Biochemist: The target is a Rieske domain-containing protein from Myroides: MKKIFLILFTIVLTISCSKSNNDNNYPNIPVVNINFDLNLNLPSANDLRVPNGTYIDYNHGYNGIAIVNNVRYYSAWELTCPDHNAATPCSKLVQKKKNDIYVYCQCKDKHNGQEAQFSLITGQSMTPGLKYVQLKPYPVYESNGALRIRY

The starting design is an 89-residue minibinder: VSESEEEKKSFKPNLDIINFLLERDFNEYRSGEISQEELKRRIRFMVTNMGPLFLKDFGLADEIFELIDSEESLEEVFKLLKEAVRRSQ

Backbone model:
Amino acid sequence: MKKIFLILFTIVLTISCSKSNNDNNYPNIPVVNINFDLNLNLPSANDLRVPNGTYIDYNHGYNGIAIVNNVRYYSAWELTCPDHNAATPCSKLVQKKKNDIYVYCQCKDKHNGQEAQFSLITGQSMTPGLKYVQLKPYPVYESNGALRIRY
Amino acid sequence: VSESEEEKKSFKPNLDIINFLLERDFNEYRSGEISQEELKRRIRFMVTNMGPLFLKDFGLADEIFELIDSEESLEEVFKLLKEAVRRSQ
């Protein structure tokens, strides 16, 4: 009955049905299948119980998945820099500290000498002048104390 | 459903980032740094991924999408988004 779930469900379907735009929105990130469940009762997931807390998974997605408690919902982001070819290891986005709401591209020879910084709250670059300014989102479904990510 | 004062305080950092991004994206569009199509794409992304923080219902989200699709001035979209953020503070 929550309008947030209805909006997210509708938006997810819209993204999937907009194949020409969605396929081109992340041309630098290879598509991978995702079948990931996270039990929120695990001690490693405790930070997801508080606003802006994060959980980092390195075993799913292309380079990993960051999950954030966005207060009323959970967001999940691909941990690959969207702004250049993803085939190099430095394309993996990392936090600088536990529960950092930002992630950073490690490629020093990209971004015109700037450090590319992306917000996990909004999925958008805080760094000016990037060509691709948005993290790749993954839909998150919450049920029975678990988060489910299917892509 | 009304929000507690404690819940509103936990929203403020998130709303500040949204407000910064709205201002940046529209300023880049107005200055010619990004195209109208790129601005539309960023607005759709923001509504899709952050709408639950500051849009009270999906009717406003649908109105924004219709305005973006209608070839209308995006300044009306900016006003609607700014007002929604303001009302959420």

How does it sit on the target?

Structural biologist: All structures and binding outcomes here are computed, and none has been measured. The binder's first helix runs past target Val71, Ile121, Thr122 and Met126, while its second meets target Tyr73, Trp77, Gln124 and Gln134. Most of this target surface is loops. Near the binder's N-terminus, Glu3 and Glu7 form salt bridges with target Arg72.

Biochemist: With that design as the reference, could F11Y+R41I weaken the interaction?

Structural biologist: Yes, it is predicted to. In the first helix, Tyr11 keeps phenylalanine's contact with target Val71 but loses Arg72. In the second, Arg41 hydrogen-bonds to target Gln134, which the nonpolar isoleucine only grazes. Either loss could matter.

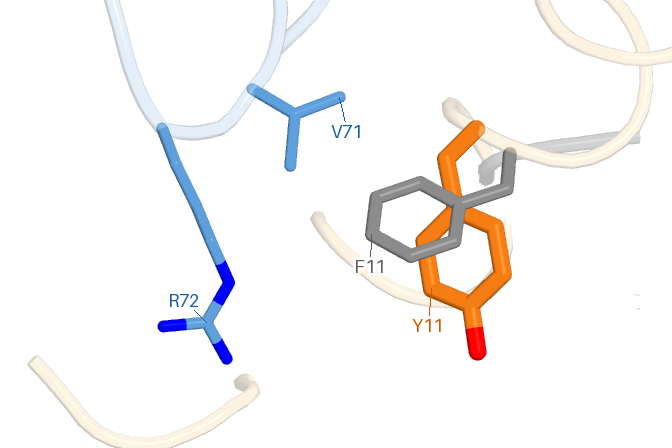
F11Y beside target Val71 and Arg72, with the old side chain gray, the new one orange and target residues blue. Here and below, any dashes link polar atoms that lie close in one sampled model; the text goes by what most predictions agree on, which may be fewer bonds.

Biochemist: Is I17T+N49D worth making?

Structural biologist: Probably not; binding is predicted to fall sharply. Binder Ile17 rests on target Ile121 and Thr122, while binder Asn49 lies against Trp77 and makes a backbone hydrogen bond with Tyr73. The variant has no reliable pose, so I can only infer a cost from reduced hydrophobic packing or the added charge.

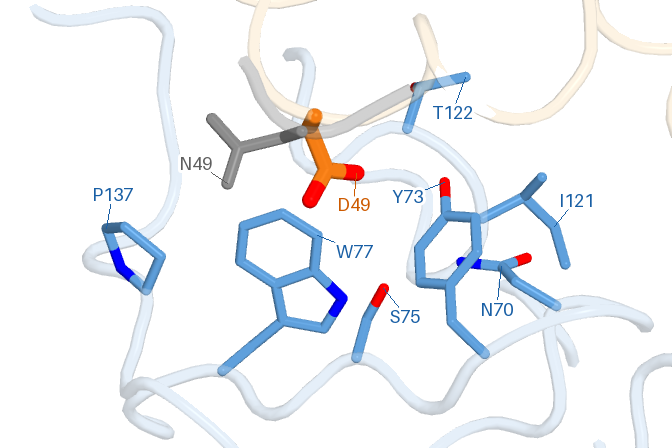
N49D with target Tyr73, Trp77 and their neighbors.

Biochemist: If the binder carried N14P+F45Y, would it bind more strongly?

Structural biologist: No, it is expected to bind far more weakly. Binder Asn14 hydrogen-bonds to target Asn52 and Asn70, and binder Phe45 nestles among Trp77, Gly123, Gln124 and Gln134. Proline could distort the first helix, and tyrosine's hydroxyl might not fit, but the variant's placement is too uncertain to tell.

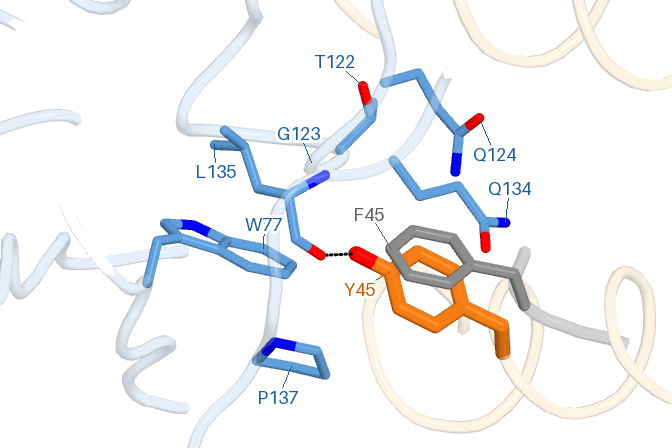
F45Y with target Trp77, Gly123, Gln124 and Gln134.

Biochemist: Where does I17V+F45A stand relative to the reference?

Structural biologist: Far behind in predicted binding, with no dependable pose. Both mutations trim hydrophobic side chains that touch the target. Alanine removes the whole ring of binder Phe45, a plausible cause, though valine may contribute.

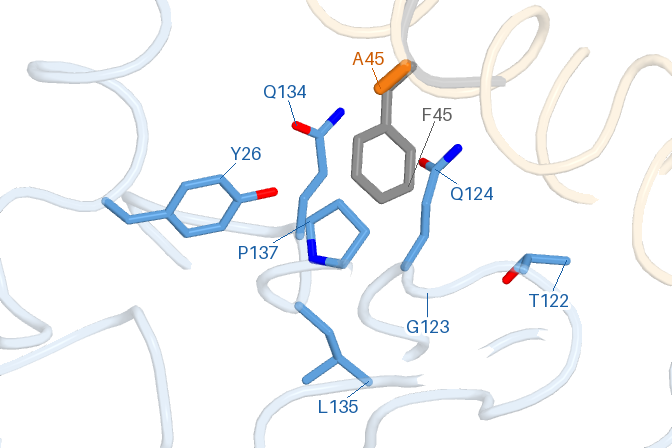
F45A laid onto the earlier design's pose, near target Gly123, Gln124 and Gln134.

Biochemist: Is R42Q+F58L tolerated without loss of affinity?

Structural biologist: No, a large loss is predicted. Binder Arg42 leans on target Val133, whereas Phe58, in a binder loop, has no lasting target contact. The variant cannot be placed reliably, and the old contacts don't explain so large a drop.

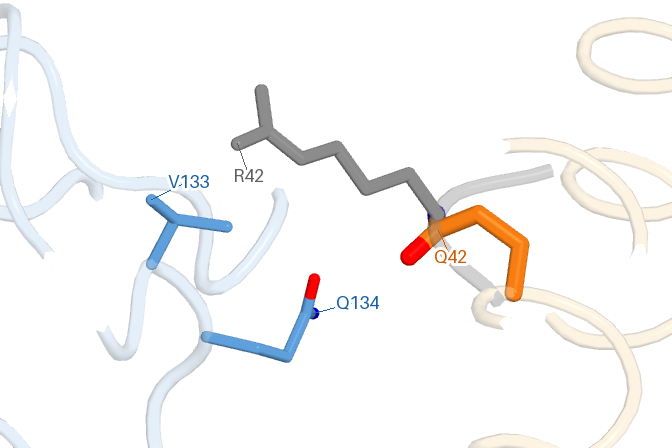
R42Q with target Val133 and Gln134.

Biochemist: Could D25G+F45L weaken the interaction?

Structural biologist: Yes, weaker binding is expected. Of the ring's target partners, Leu45 keeps only Gln134, and binder Arg41 loses its hydrogen bond to that residue. Binder Asp25 only brushes target Gln124, so glycine gives up little contact, but it may loosen the first helix.

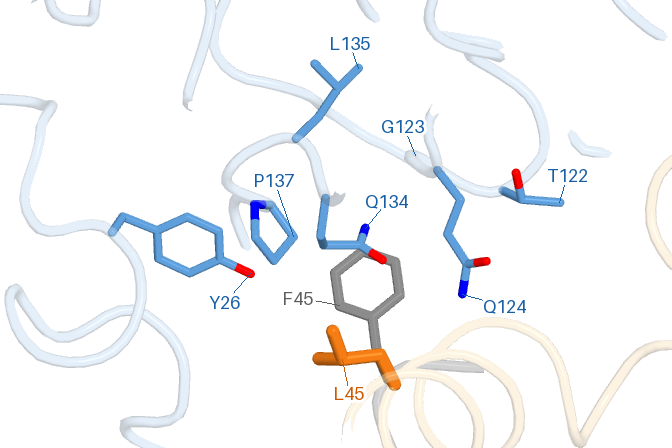
F45L with target Gly123, Gln124 and Gln134.

Biochemist: I'm thinking about F20D. Is it worth it?

Structural biologist: Probably, yes. A gain in binding is predicted, and this becomes the reference. Phe20, in the first helix, lies against target Met126, while aspartate has no consistent partner. The salt bridge from binder Glu7 to target Arg72 also disappears, as does binder Arg42's contact with Val133, so the contacts don't explain the gain.

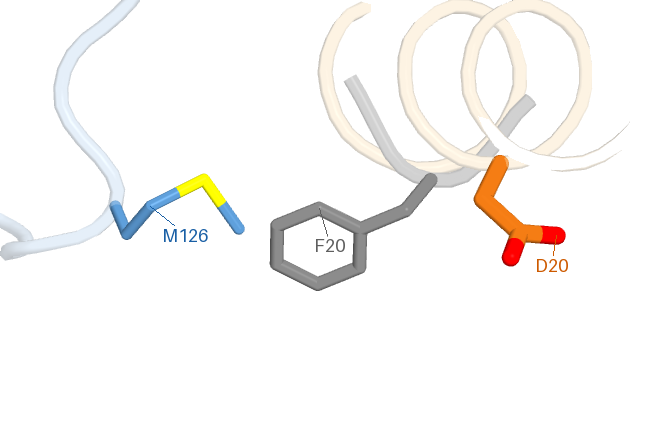
F20D with target Met126.

Biochemist: Would adding F45L+L53I strengthen binding?

Structural biologist: No, modelled binding weakens greatly. Binder Leu53 touches target Arg72; isoleucine instead makes a backbone hydrogen bond with it and reaches Tyr73. But binder Leu45 again loses target Trp77, Gly123 and Gln124, and the new contacts apparently cannot compensate.

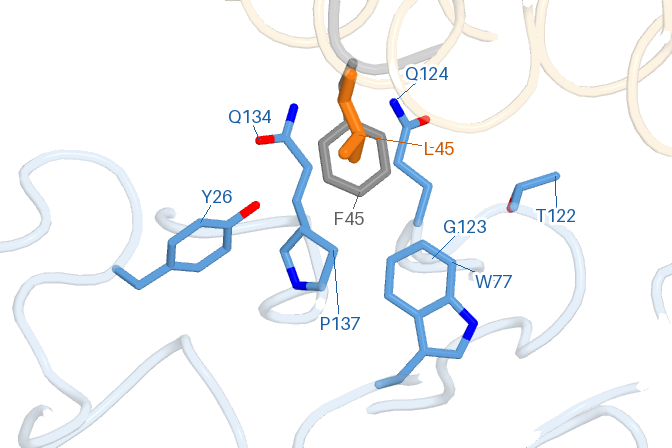
F45L with target Trp77, Gly123, Gln124 and Gln134.

Biochemist: How does E3Y+G51R compare with the reference?

Structural biologist: It is ahead in predicted binding, and both mutations carry forward. In the reference, binder Glu3 no longer holds target Arg72, whereas Tyr3 packs against it, as aromatic rings often do with arginine. Neither Gly51 nor Arg51 in the second helix engages the target steadily. Binder Ile17 and Leu21 also pick up target Met126, and binder Arg42 regains Val133, so the benefit may be spread out.

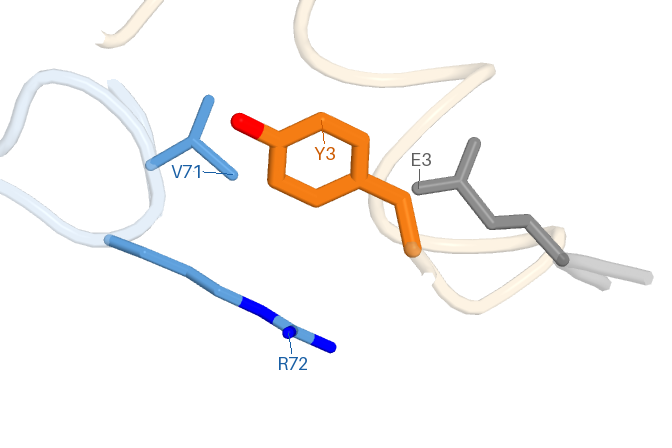
E3Y with target Val71 and Arg72, the old binder laid onto the new pose.

Biochemist: Is F45L tolerated on its own?

Structural biologist: No, computed affinity drops steeply, and no convincing pose emerges. Binder Phe45 here touches target Trp77, Gly123, Gln124, Gln134 and Pro137. This variant isolates the position and suggests that hydrophobicity alone is insufficient: the site seems to need the broad, flat ring.

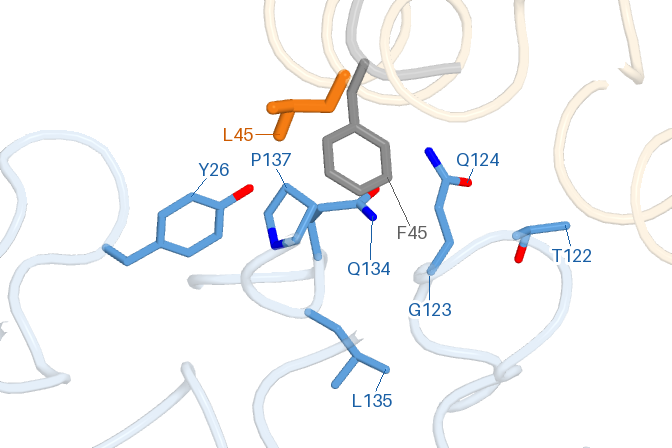
F45L with target Gly123, Gln124, Gln134 and Pro137.

Biochemist: Could R24T+P52V weaken the interaction?

Structural biologist: Yes, severely, according to the prediction. Binder Arg24 hydrogen-bonds to the backbone of target Ser125 and Met126, and binder Pro52 sits against Tyr73. Threonine probably lacks the reach, and valine may alter the second helix's local shape, but there is no trustworthy pose to check.

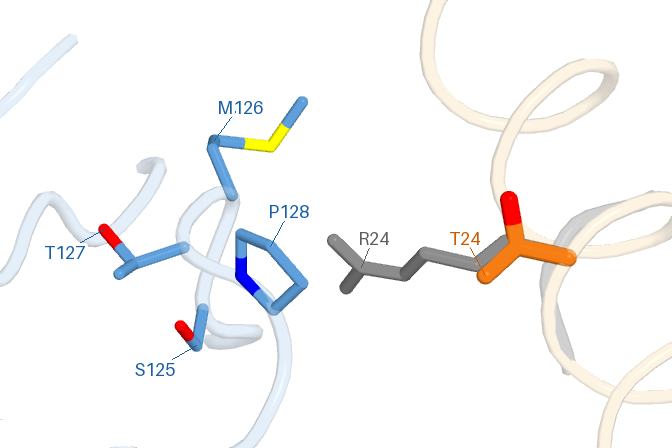
R24T laid onto the earlier design's pose, near target Ser125 and Met126.

Biochemist: Is V1G+F11V worth trying?

Structural biologist: Probably, yes. Binding is predicted to improve, making this the reference. Binder Val1 only skims target Arg72, while Gly1 makes a backbone hydrogen bond with it, perhaps helped by glycine's flexibility. Binder Val11 retains phenylalanine's contact with target Val71, so a ring seems unnecessary there. Neither mutation can be credited alone.

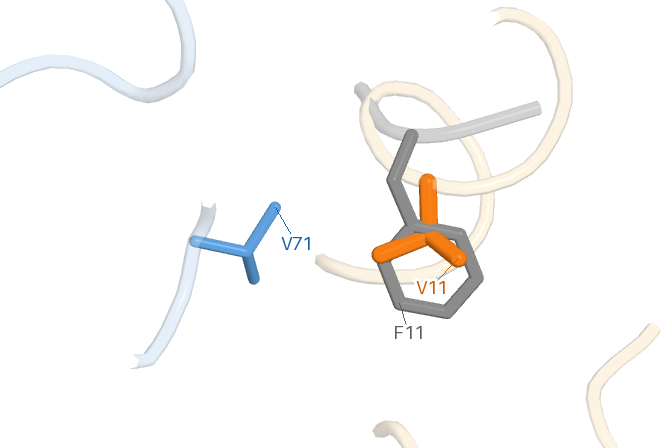
F11V with target Val71.

Biochemist: If the binder carried N14R+I17E, would binding get stronger?

Structural biologist: Yes, it is expected to, and both join the reference. Binder Arg14 keeps asparagine's hydrogen bonds to target Asn52 and Asn70 and its contact with Ile121. Being longer, it also bonds to the Asn69 backbone and lies along Asn70 and Val71. Binder Ile17 touches only target Met126 by now; Glu17 keeps that and hydrogen-bonds to Ser119 and Thr122, whose hydroxyls suit a carboxylate. The richer polar network plausibly explains the pair's gain.

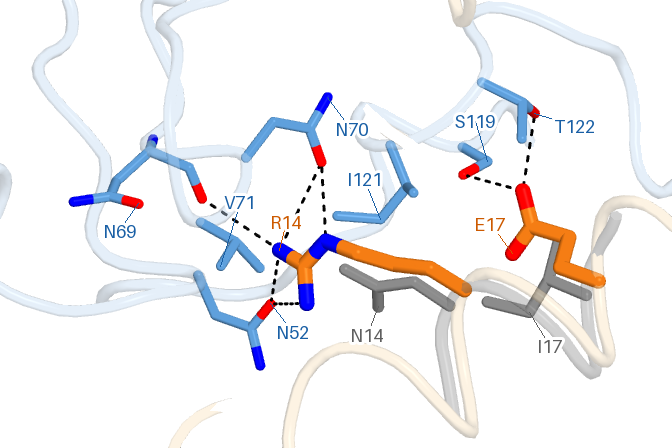
N14R+I17E with target Asn52, Asn69, Asn70, Ser119 and Thr122.

Biochemist: Where does E7K+M46F stand?

Structural biologist: Far behind the reference in computed binding. There, binder Glu7 again forms a salt bridge with target Arg72. Lysine touches Val71 but brings a positive charge near that arginine, and binder Ser2 and Tyr3 lose their hold on it, suggesting repulsion. Binder Phe46 meets target Gln124 more fully than methionine does, without rescuing the variant.

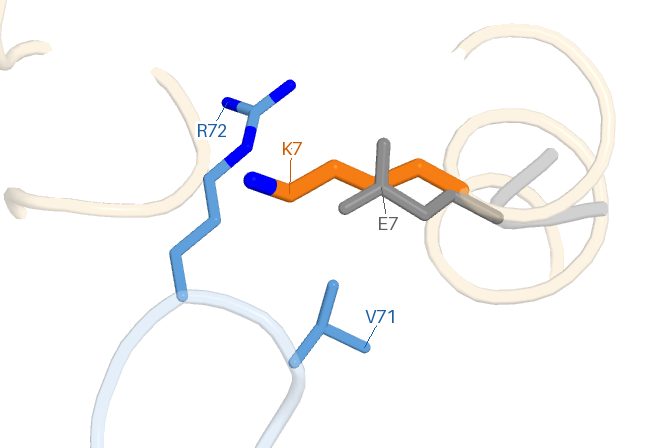
E7K with target Val71 and Arg72.

Biochemist: Is R24S tolerated?

Structural biologist: No, a loss of affinity is predicted. Binder Arg24 hydrogen-bonds to the backbone of target Ser125, while serine makes no stable contact, probably because it is too short.

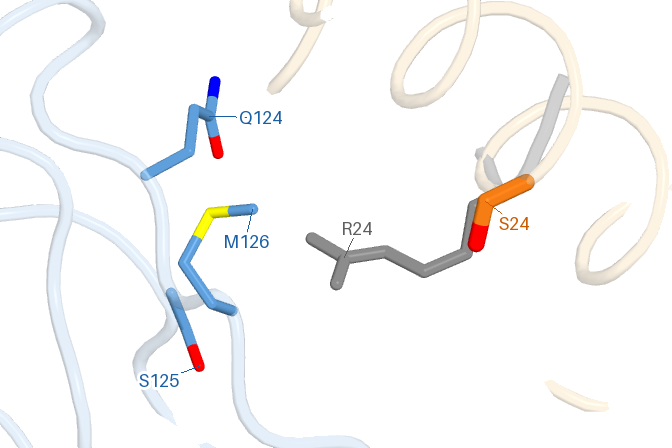
R24S with target Gln124, Ser125 and Met126.

Biochemist: Could L21D+R41H weaken the interaction?

Structural biologist: Yes, much weaker binding is predicted, and the pose is unresolved. Binder Leu21 covers target Thr122 and Gln124, where aspartate might bury a charge. Histidine may also fail to reproduce binder Arg41's hydrogen bond to target Gln134.

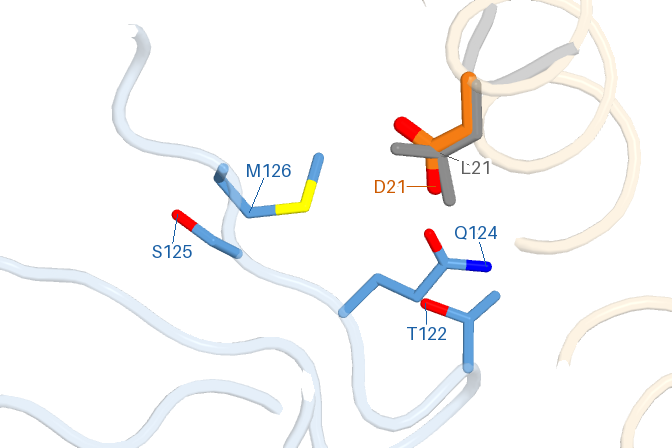
L21D laid onto the earlier design's pose, near target Thr122, Gln124 and Met126.

Biochemist: Which design comes out best overall?

Structural biologist: The one carrying V1G+E3Y+F11V+N14R+I17E+F20D+G51R. It has a confidently modelled interface and is predicted to bind far better than the start.

Its sequence is: GSYSEEEKKSVKPRLDEINDLLERDFNEYRSGEISQEELKRRIRFMVTNMRPLFLKDFGLADEIFELIDSEESLEEVFKLLKEAVRRSQ

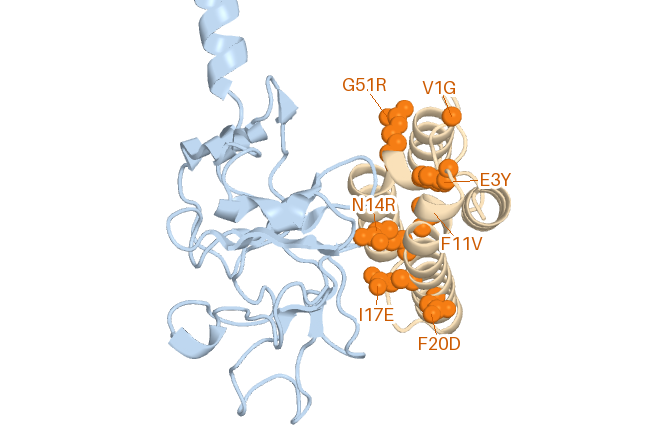
The final complex, with the target pale blue, the binder pale orange and side chains that differ from the start as orange spheres.

Biochemist: What does this target want from a binder?

Structural biologist: The predictions most clearly favor phenylalanine at binder position 45, against target Trp77, Gly123, Gln124, Gln134 and Pro137, and a long hydrogen-bond donor, Arg24, reaching the target's Ser125 backbone. They also prefer aspartate to phenylalanine at position 20, for unclear reasons.

Paired mutations give less direct support to the rest. On the binder's first helix, the predictions favor Arg14 and Glu17 for hydrogen bonds, Val11 and Leu21 for packing, and an acidic Glu7 that joins nearby Tyr3 at target Arg72. On the second, they favor keeping Arg41, Arg42, Asn49 and Pro52 against target Gln134, Val133, Trp77 and Tyr73. They argue against shrinking binder Phe45 or Arg24 and, more tentatively, against proline at position 14, aspartate at 21 or 49, and a positive charge beside target Arg72.